User: The target is a type II toxin-antitoxin system RelE/ParE family toxin from Actinomycetes.

Target sequence: MTIWSIEYEGATFERFFSSLPEYEQAVLTAAIEHVLEAHGIDICSGEWGKPLGEGLYEFRVRRSLRAILAEAGAELPADLADTDRQVLLRVFCTFHGRKIVLLYSGYNKKTDTSEKRQQREIAKARKIHKQWKRQH

Starting minibinder sequence: MLKFKITEEIAERLEENREIWIKRMKEEGSSPYLFHLFIEFVKRGEAGDVSVNSQQGMAFLKVLRVALKYGDEKLKKAIEEKSSEEILERLR

Modelled complex:
Amino acid sequence: MTIWSIEYEGATFERFFSSLPEYEQAVLTAAIEHVLEAHGIDICSGEWGKPLGEGLYEFRVRRSLRAILAEAGAELPADLADTDRQVLLRVFCTFHGRKIVLLYSGYNKKTDTSEKRQQREIAKARKIHKQWKRQH
Amino acid sequence: MLKFKITEEIAERLEENREIWIKRMKEEGSSPYLFHLFIEFVKRGEAGDVSVNSQQGMAFLKVLRVALKYGDEKLKKAIEEKSSEEILERLR
């Protein structure tokens, strides 16, 4: 099995992650570890990924922690076992180099489901992506 | 790419009071899942360098921040001695 490496472009994704409630942090961590790192760009073959054009991609997390860990064959820690709630998280990224996923930003769609918010977050990610491309 | 070294000493001190550290993680708004990842990494004998520009590295930095905030002087010194200046800036 070939594992993709995760890199962050700047500080925006880390700030987004730190702003999440603890359950969403756990779900996103497990999803990145067991889905994104395992499959990379192949997430776009199913419900986990969507190309946004010009090399920008969306990683879509619509699962509970229990579901992700069960599918990966990993154990659910007992102090996290009392919740089986799905999250709605979006992470914007690109794929480059030798199996590298570069994380730009993300948002919690459950807090604002409007199309206007979604377009603003895509535009923010696209700006980061364009700046990254100019430097590399 | 930035790296820091996770050592058995740090992990052993955190494991000694596991339930208390999990409570502190929650109080600081960090998922206990990140603490579990840290401890499982060390238990598997994979202790060593971890890239700070990775999901695993980000998770470990959050555990270390809590340890620096609530740890005794010996734990704080152990973390500081094993961290580069660049890592210490990330932990502040």

Advisor: All structures and outcomes here come from comparing computed predictions, not from measurements.

User: Binder Leu37, in helix 3, grazes target Thr29 and Glu33. Does leucine 37 to alanine weaken or strengthen the association?

Advisor: It is predicted to weaken it. No reliable pose emerges, so the reason is uncertain, though leucine may fill space that alanine cannot.

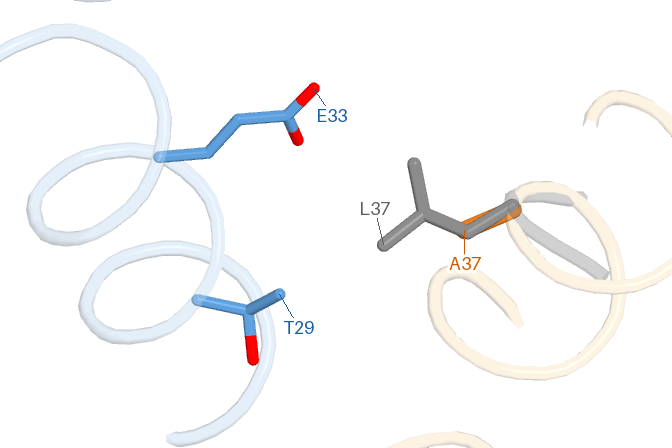
Leucine 37 to alanine, with the old side chain gray, the new one orange, and target Thr29 and Glu33 blue. Dashes in these pictures mark polar contacts in a single prediction; the text counts only contacts that most of the models share.

User: Binder Gln56, in helix 4, has no consistent target contact. After glutamine 56 to arginine, does binding go down?

Advisor: No, predicted binding goes up, and this candidate becomes the running best. Arginine forms a salt bridge with target Glu37, while binder Tyr33 leaves target Pro77. Pairing opposite charges probably explains the gain.

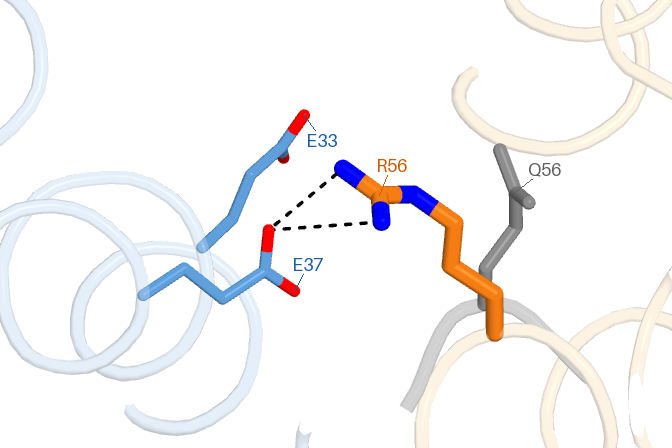
Glutamine 56 to arginine, with target Glu33 and Glu37.

User: Binder Met58, in helix 4, rests against target Tyr8, Glu14 and Phe17. Would methionine 58 to leucine strengthen the grip?

Advisor: No, predicted binding stays roughly where it is, so methionine remains. Leucine loses target Tyr8 but keeps the other two partners, apparently covering enough of the patch.

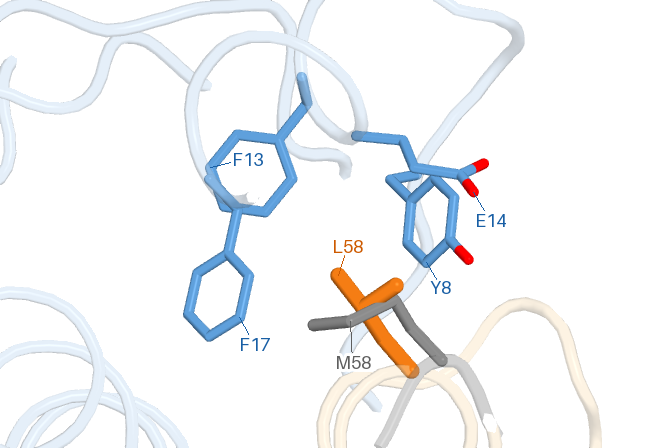
Methionine 58 to leucine, with target Tyr8, Phe13, Glu14 and Phe17.

User: Binder Ser30, in a loop, brushes target Glu22 and Gln25. Is serine 30 to methionine likely to make the binder stickier?

Advisor: No, it is predicted to be far less sticky. Methionine's contacts are just as faint. Binder Pro32 and Tyr33 gain packing, but binder Ser31 loses its hydrogen bond to the target Glu22 backbone. The extra bulk may distort the loop.

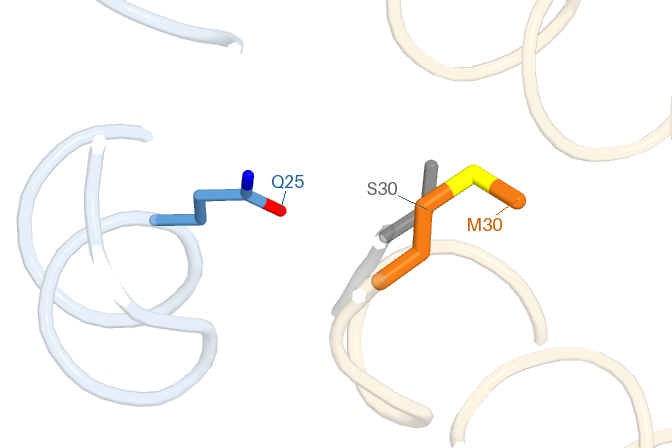
Serine 30 to methionine, with target Gln25.

User: Binder His36, in helix 3, lies against target Pro77 and Asp79, hydrogen bonding to the latter. Does histidine 36 to tyrosine make a better binder?

Advisor: No, a worse one in the prediction. Tyrosine touches target Pro77 and Leu80 without that hydrogen bond. The binder also shifts, losing contacts with target Glu22 and Gln25, which may matter more than the local change.

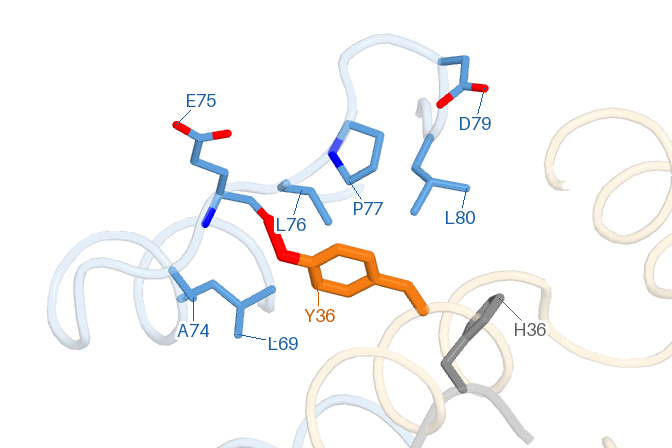
Histidine 36 to tyrosine, with target residues including Pro77, Asp79 and Leu80.

User: Binder Leu34, in helix 3, nestles against target Phe17 and Thr29. Does leucine 34 to threonine weaken or strengthen the association?

Advisor: It greatly weakens the predicted association. There is no dependable pose to inspect, but a shorter, more polar side chain probably suits the target's aromatic ring poorly.

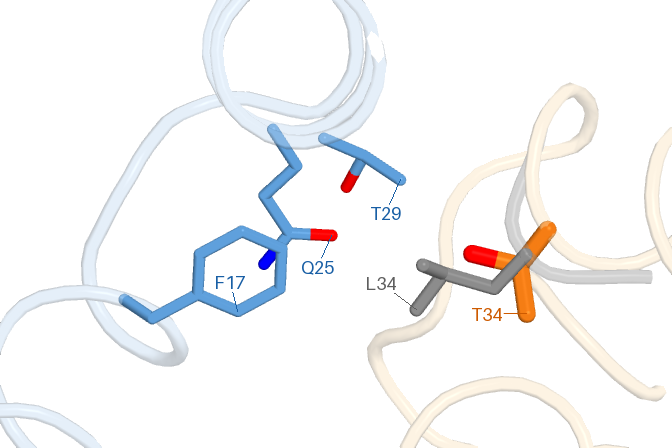
Leucine 34 to threonine, with target Phe17, Gln25 and Thr29.

User: Binder Ser54, in the loop before helix 4, skims target strand residues Ile6, Glu7 and Tyr8. After serine 54 to threonine, does binding go down?

Advisor: No, predicted binding rises sharply, and Thr54 joins Arg56 in the running best. The contacts remain faint and do not explain the gain. Threonine's branched side chain might steady the loop beside the strand.

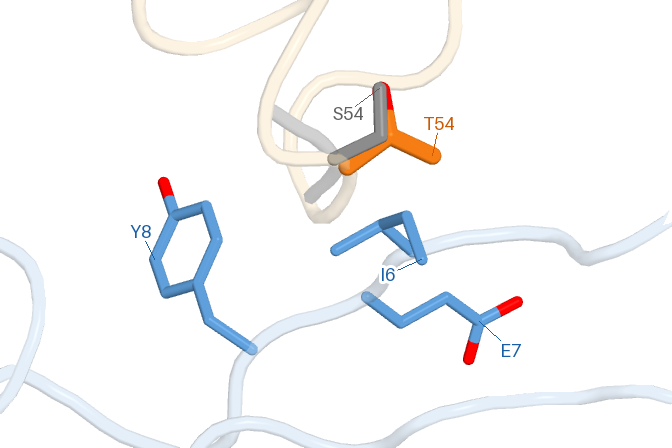
Serine 54 to threonine, with target Ile6, Glu7 and Tyr8.

User: Binder loop residue Ser31 touches target Glu22 and Ala26. It hydrogen bonds to the Glu22 backbone and, through its own backbone, to target Gln25. Would serine 31 to asparagine strengthen the grip?

Advisor: No, the modelled grip is much weaker. Asparagine keeps the packing, but a bond from its backbone to target Glu22 replaces the earlier hydrogen bonds. The pose moves, and binder Lys26, Gly29 and Tyr33 lose contacts, despite new packing on target leucines. This spot probably fits the smaller serine better.

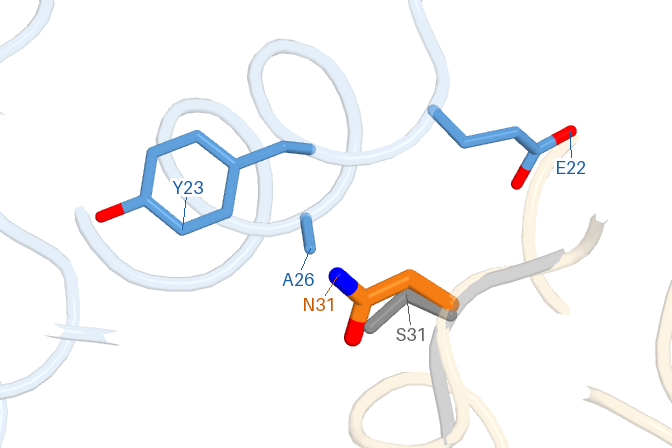
Serine 31 to asparagine, with the old binder overlaid on the new pose beside target Glu22, Tyr23 and Ala26.

User: Binder Pro32, at the start of helix 3, lightly touches target Glu22 and Asp79. Is proline 32 to lysine likely to make the binder stickier?

Advisor: No, it is expected to be far less sticky. The new residue gains hydrogen bonds with target Glu22 and Asp79 and lies against Asp79 and Leu80. Elsewhere some contacts form, but binder Val52 and Gln55 lose backbone hydrogen bonds to the target strand. Proline's rigidity may help align the interface.

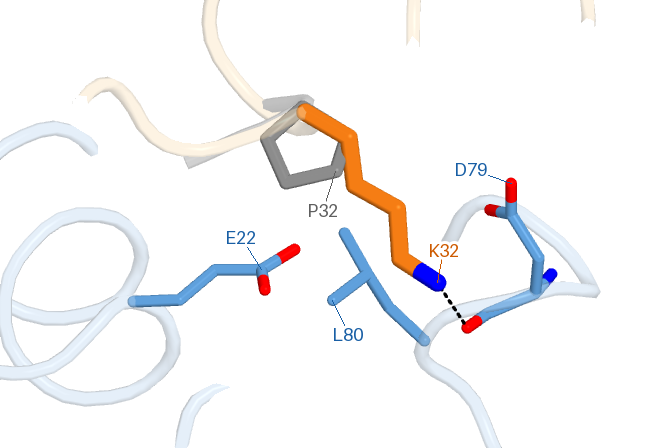
Proline 32 to lysine, with target Glu22, Asp79 and Leu80.

User: At that same lightly contacting position, does proline 32 to asparagine make a better binder?

Advisor: No, the prediction is a far worse one. No trustworthy pose results, but both replacements fit the idea that proline matters for shaping the start of the helix.

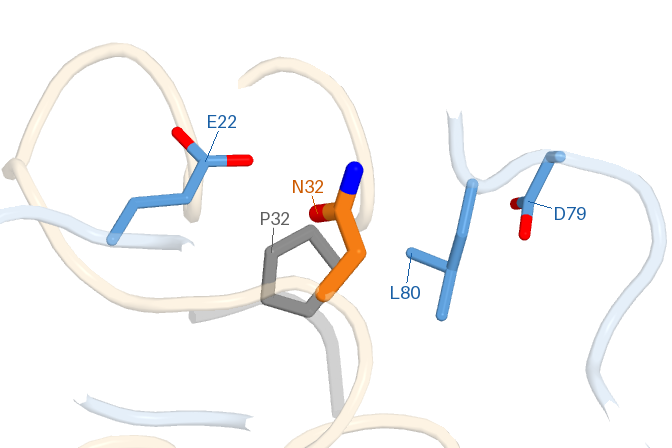
Proline 32 to asparagine, with target Glu22, Asp79 and Leu80.

User: Binder Thr54 has only glancing contact with target Ile6, Glu7 and Tyr8. After threonine 54 to aspartate, does binding go down?

Advisor: Yes, predicted binding drops steeply. Aspartate sits near the like-charged target Glu37, and binder Gln55 loses its backbone bond with target Ile6. Repulsion plausibly unsettles this region, outweighing a new salt bridge between binder Arg90 and target Glu14.

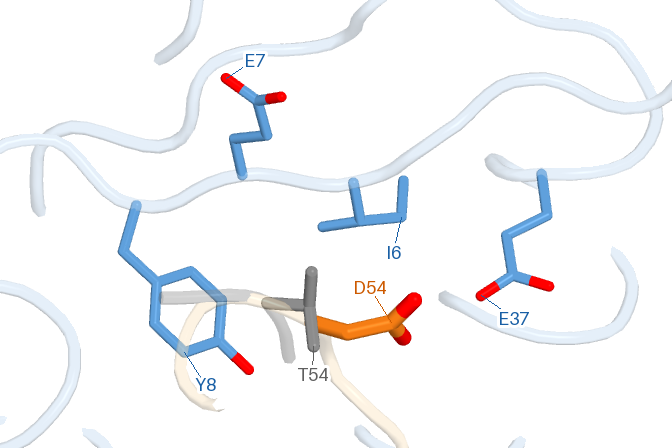
Threonine 54 to aspartate, with target Ile6, Glu7, Tyr8 and Glu37.

User: Binder Gln55, in helix 4, touches target Ile6 and Ile32 and bonds backbone to backbone with Ile6. Does glutamine 55 to phenylalanine weaken or strengthen the association?

Advisor: It strengthens the predicted association, so Phe55 enters the running best. It keeps those contacts and adds target Phe13, Phe17 and Thr29. The ring probably fills a largely hydrophobic pocket between the target's strand and helices better than a polar amide does.

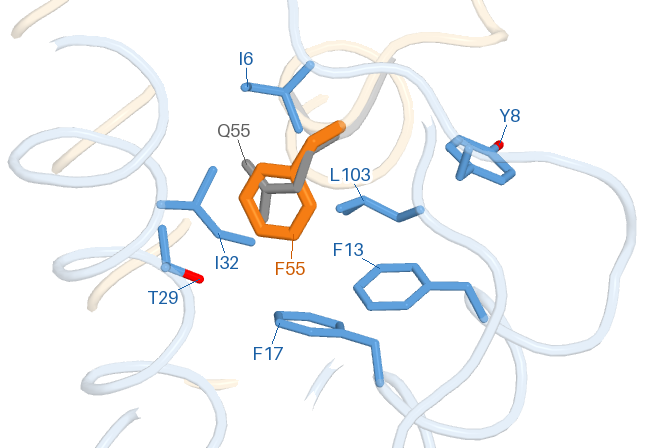
Glutamine 55 to phenylalanine, with target residues including Ile6, Phe13, Phe17, Thr29 and Ile32.

User: Binder Arg44, in helix 3, makes no lasting target contact. Would arginine 44 to lysine strengthen the grip?

Advisor: No, computed binding stays about level, and arginine is kept. Lysine finds no steady partner either, so this swap of positive residues probably leaves the interface alone.

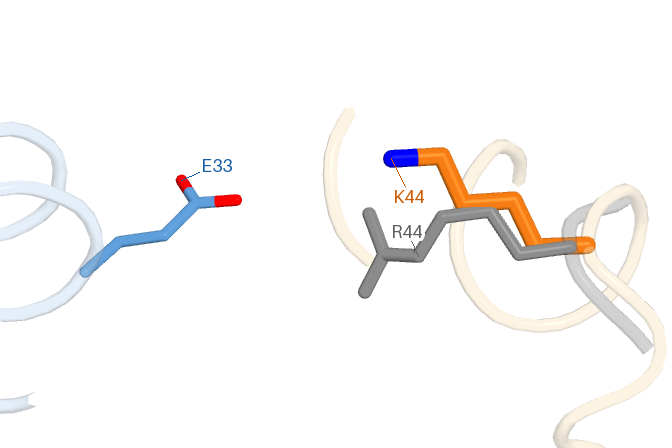
Arginine 44 to lysine, with target Glu33.

User: Binder Tyr33, in helix 3, lies across target Ala26, Thr29, Ala30, Leu69 and Pro77. Is tyrosine 33 to isoleucine likely to make the binder stickier?

Advisor: No, predicted stickiness is about unchanged, and tyrosine stays. Isoleucine meets target Ala26, Thr29 and Leu80, while binder Ser31 trades a hydrogen bond for packing. This surface seems to accept hydrophobic bulk without needing a ring.

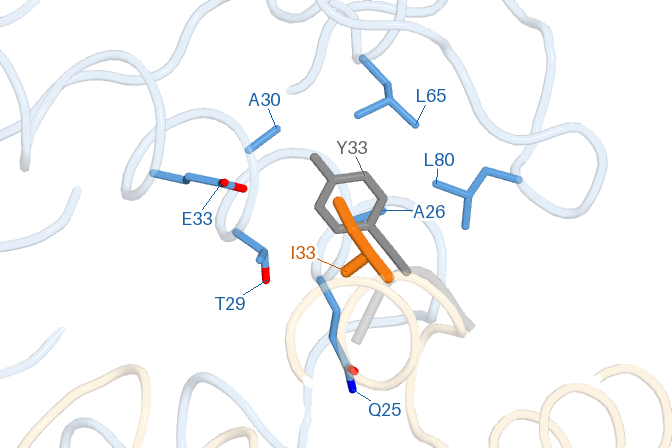
Tyrosine 33 to isoleucine, with target residues including Ala26, Thr29, Ala30 and Leu80.

User: Binder Arg56 forms a salt bridge with target Glu37. Does arginine 56 to lysine make a better binder?

Advisor: No, it is predicted to be much the same, so arginine remains. Lysine makes the same bridge, suggesting that the positive charge is what counts.

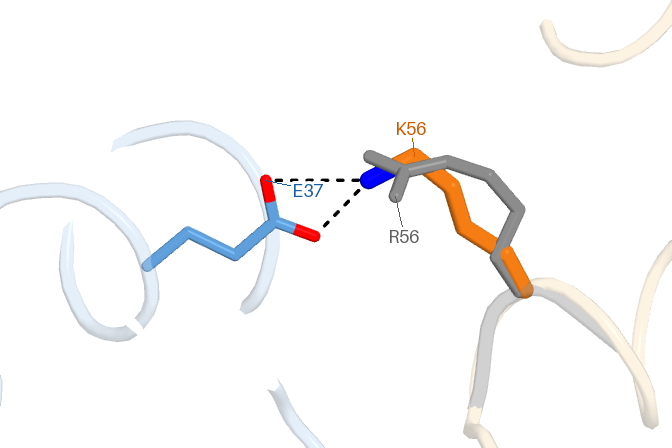
Arginine 56 to lysine, with target Glu37.

User: Binder His36 still touches target Pro77 and Asp79, with a hydrogen bond to Asp79. Does histidine 36 to phenylalanine weaken or strengthen the association?

Advisor: Neither, in the prediction, and histidine stays. Phenylalanine gives up the hydrogen bond but rests on target Pro77, Asp79 and Leu80, and binder Tyr33 swaps some packing for a bond to target Glu33. These changes may balance out.

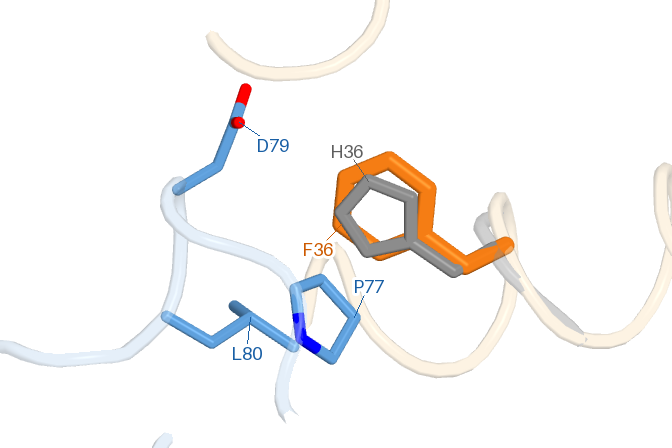
Histidine 36 to phenylalanine, with target Pro77, Asp79 and Leu80.

User: From those same histidine contacts, with binder Thr54 and Phe55 now present, does binding go down after histidine 36 to tyrosine?

Advisor: No, predicted binding stays level, and the running best is unchanged. Tyrosine touches target Pro77, while binder Tyr33 gains contacts with target Glu33 and Leu80. Thr54 and Phe55 may anchor the binder enough to tolerate a previously harmful mutation.

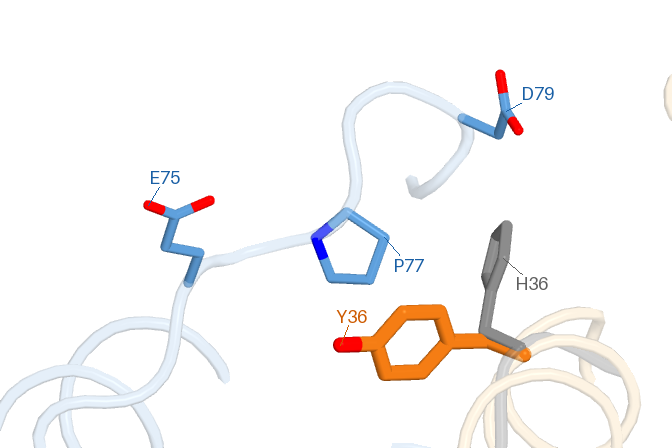
Histidine 36 to tyrosine, with target Glu75, Pro77 and Asp79.

User: Binder Leu34 still sits against target Phe17 and Thr29. Would leucine 34 to asparagine strengthen the grip?

Advisor: No, it weakens the modelled grip. Asparagine only grazes target Phe17, Gln25 and Thr29. As with threonine, a smaller polar residue probably cannot replace leucine's hydrophobic packing.

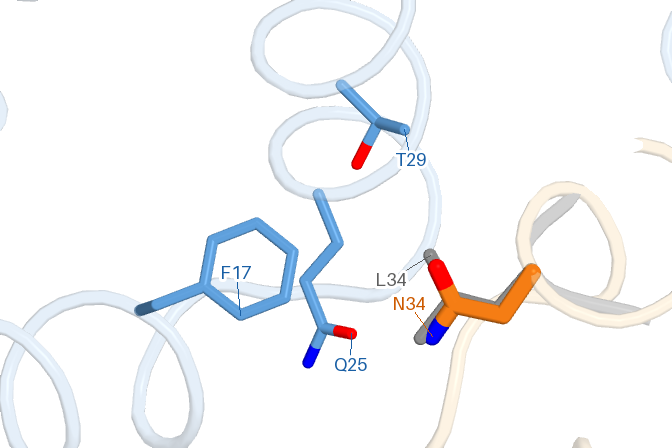
Leucine 34 to asparagine, with target Phe17, Gln25 and Thr29.

User: Binder Phe55 contacts target Ile6, Phe13, Phe17, Thr29 and Ile32. Is phenylalanine 55 to valine likely to make the binder stickier?

Advisor: No, it is predicted to be less sticky. Valine keeps the backbone bond and touches target Ile6, Ile32 and Leu103, but misses Phe13, Phe17 and Thr29. Binder His36 also loses target Asp79. The pocket appears to reward reach as well as hydrophobicity.

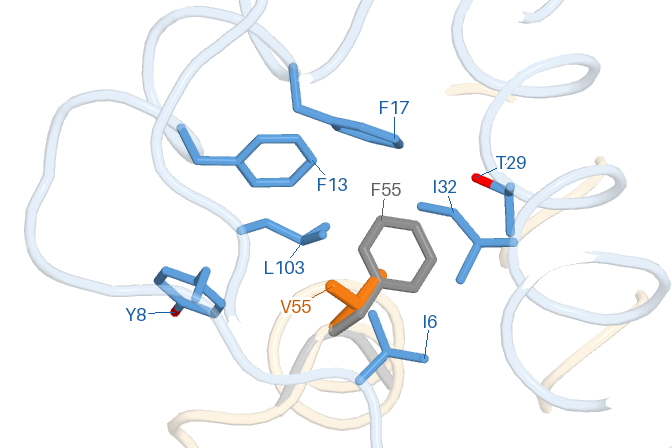
Phenylalanine 55 to valine, with target residues including Ile6, Phe13, Phe17, Ile32 and Leu103.

User: Which candidate is best overall, and what does this target want from a binder?

Advisor: The best carries serine 54 to threonine, glutamine 55 to phenylalanine and glutamine 56 to arginine, and is predicted to bind far better than the start.

Its sequence: MLKFKITEEIAERLEENREIWIKRMKEEGSSPYLFHLFIEFVKRGEAGDVSVNTFRGMAFLKVLRVALKYGDEKLKKAIEEKSSEEILERLR

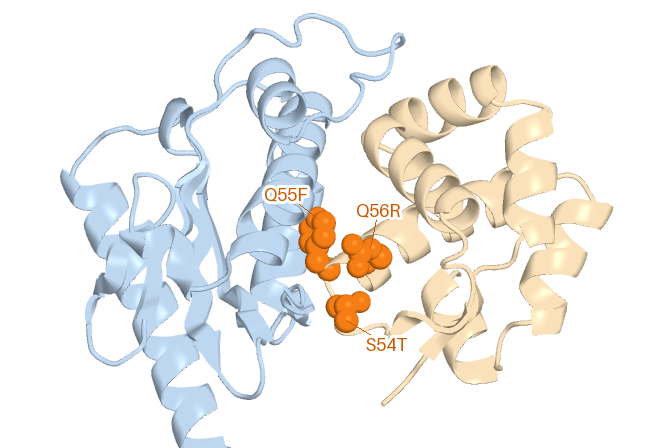
The whole final complex, with the target pale blue, the binder pale orange and side chains that differ from the start as orange spheres.

Around binder helix 4, the predictions favor threonine at 54, a large hydrophobic ring at 55 reaching target Phe13 and Phe17, and a positive charge at 56 facing target Glu37. Methionine or leucine serves at 58. The backbones of binder Val52, Asn53 and Phe55 hydrogen bond to the target strand at Tyr8 and Ile6.

Around binder helix 3, they favor small serines at 30 and 31, proline at 32, leucine at 34 against target Phe17 and Thr29, and leucine at 37 against target Glu33. In the best design, position 33 accepts tyrosine or isoleucine, and 36 accepts histidine, phenylalanine or tyrosine.

The predictions argue against larger side chains at binder positions 30 and 31, replacing Pro32, smaller polar residues at 34, trimming 37 or 55, and a negative charge at 54 beside target Glu37.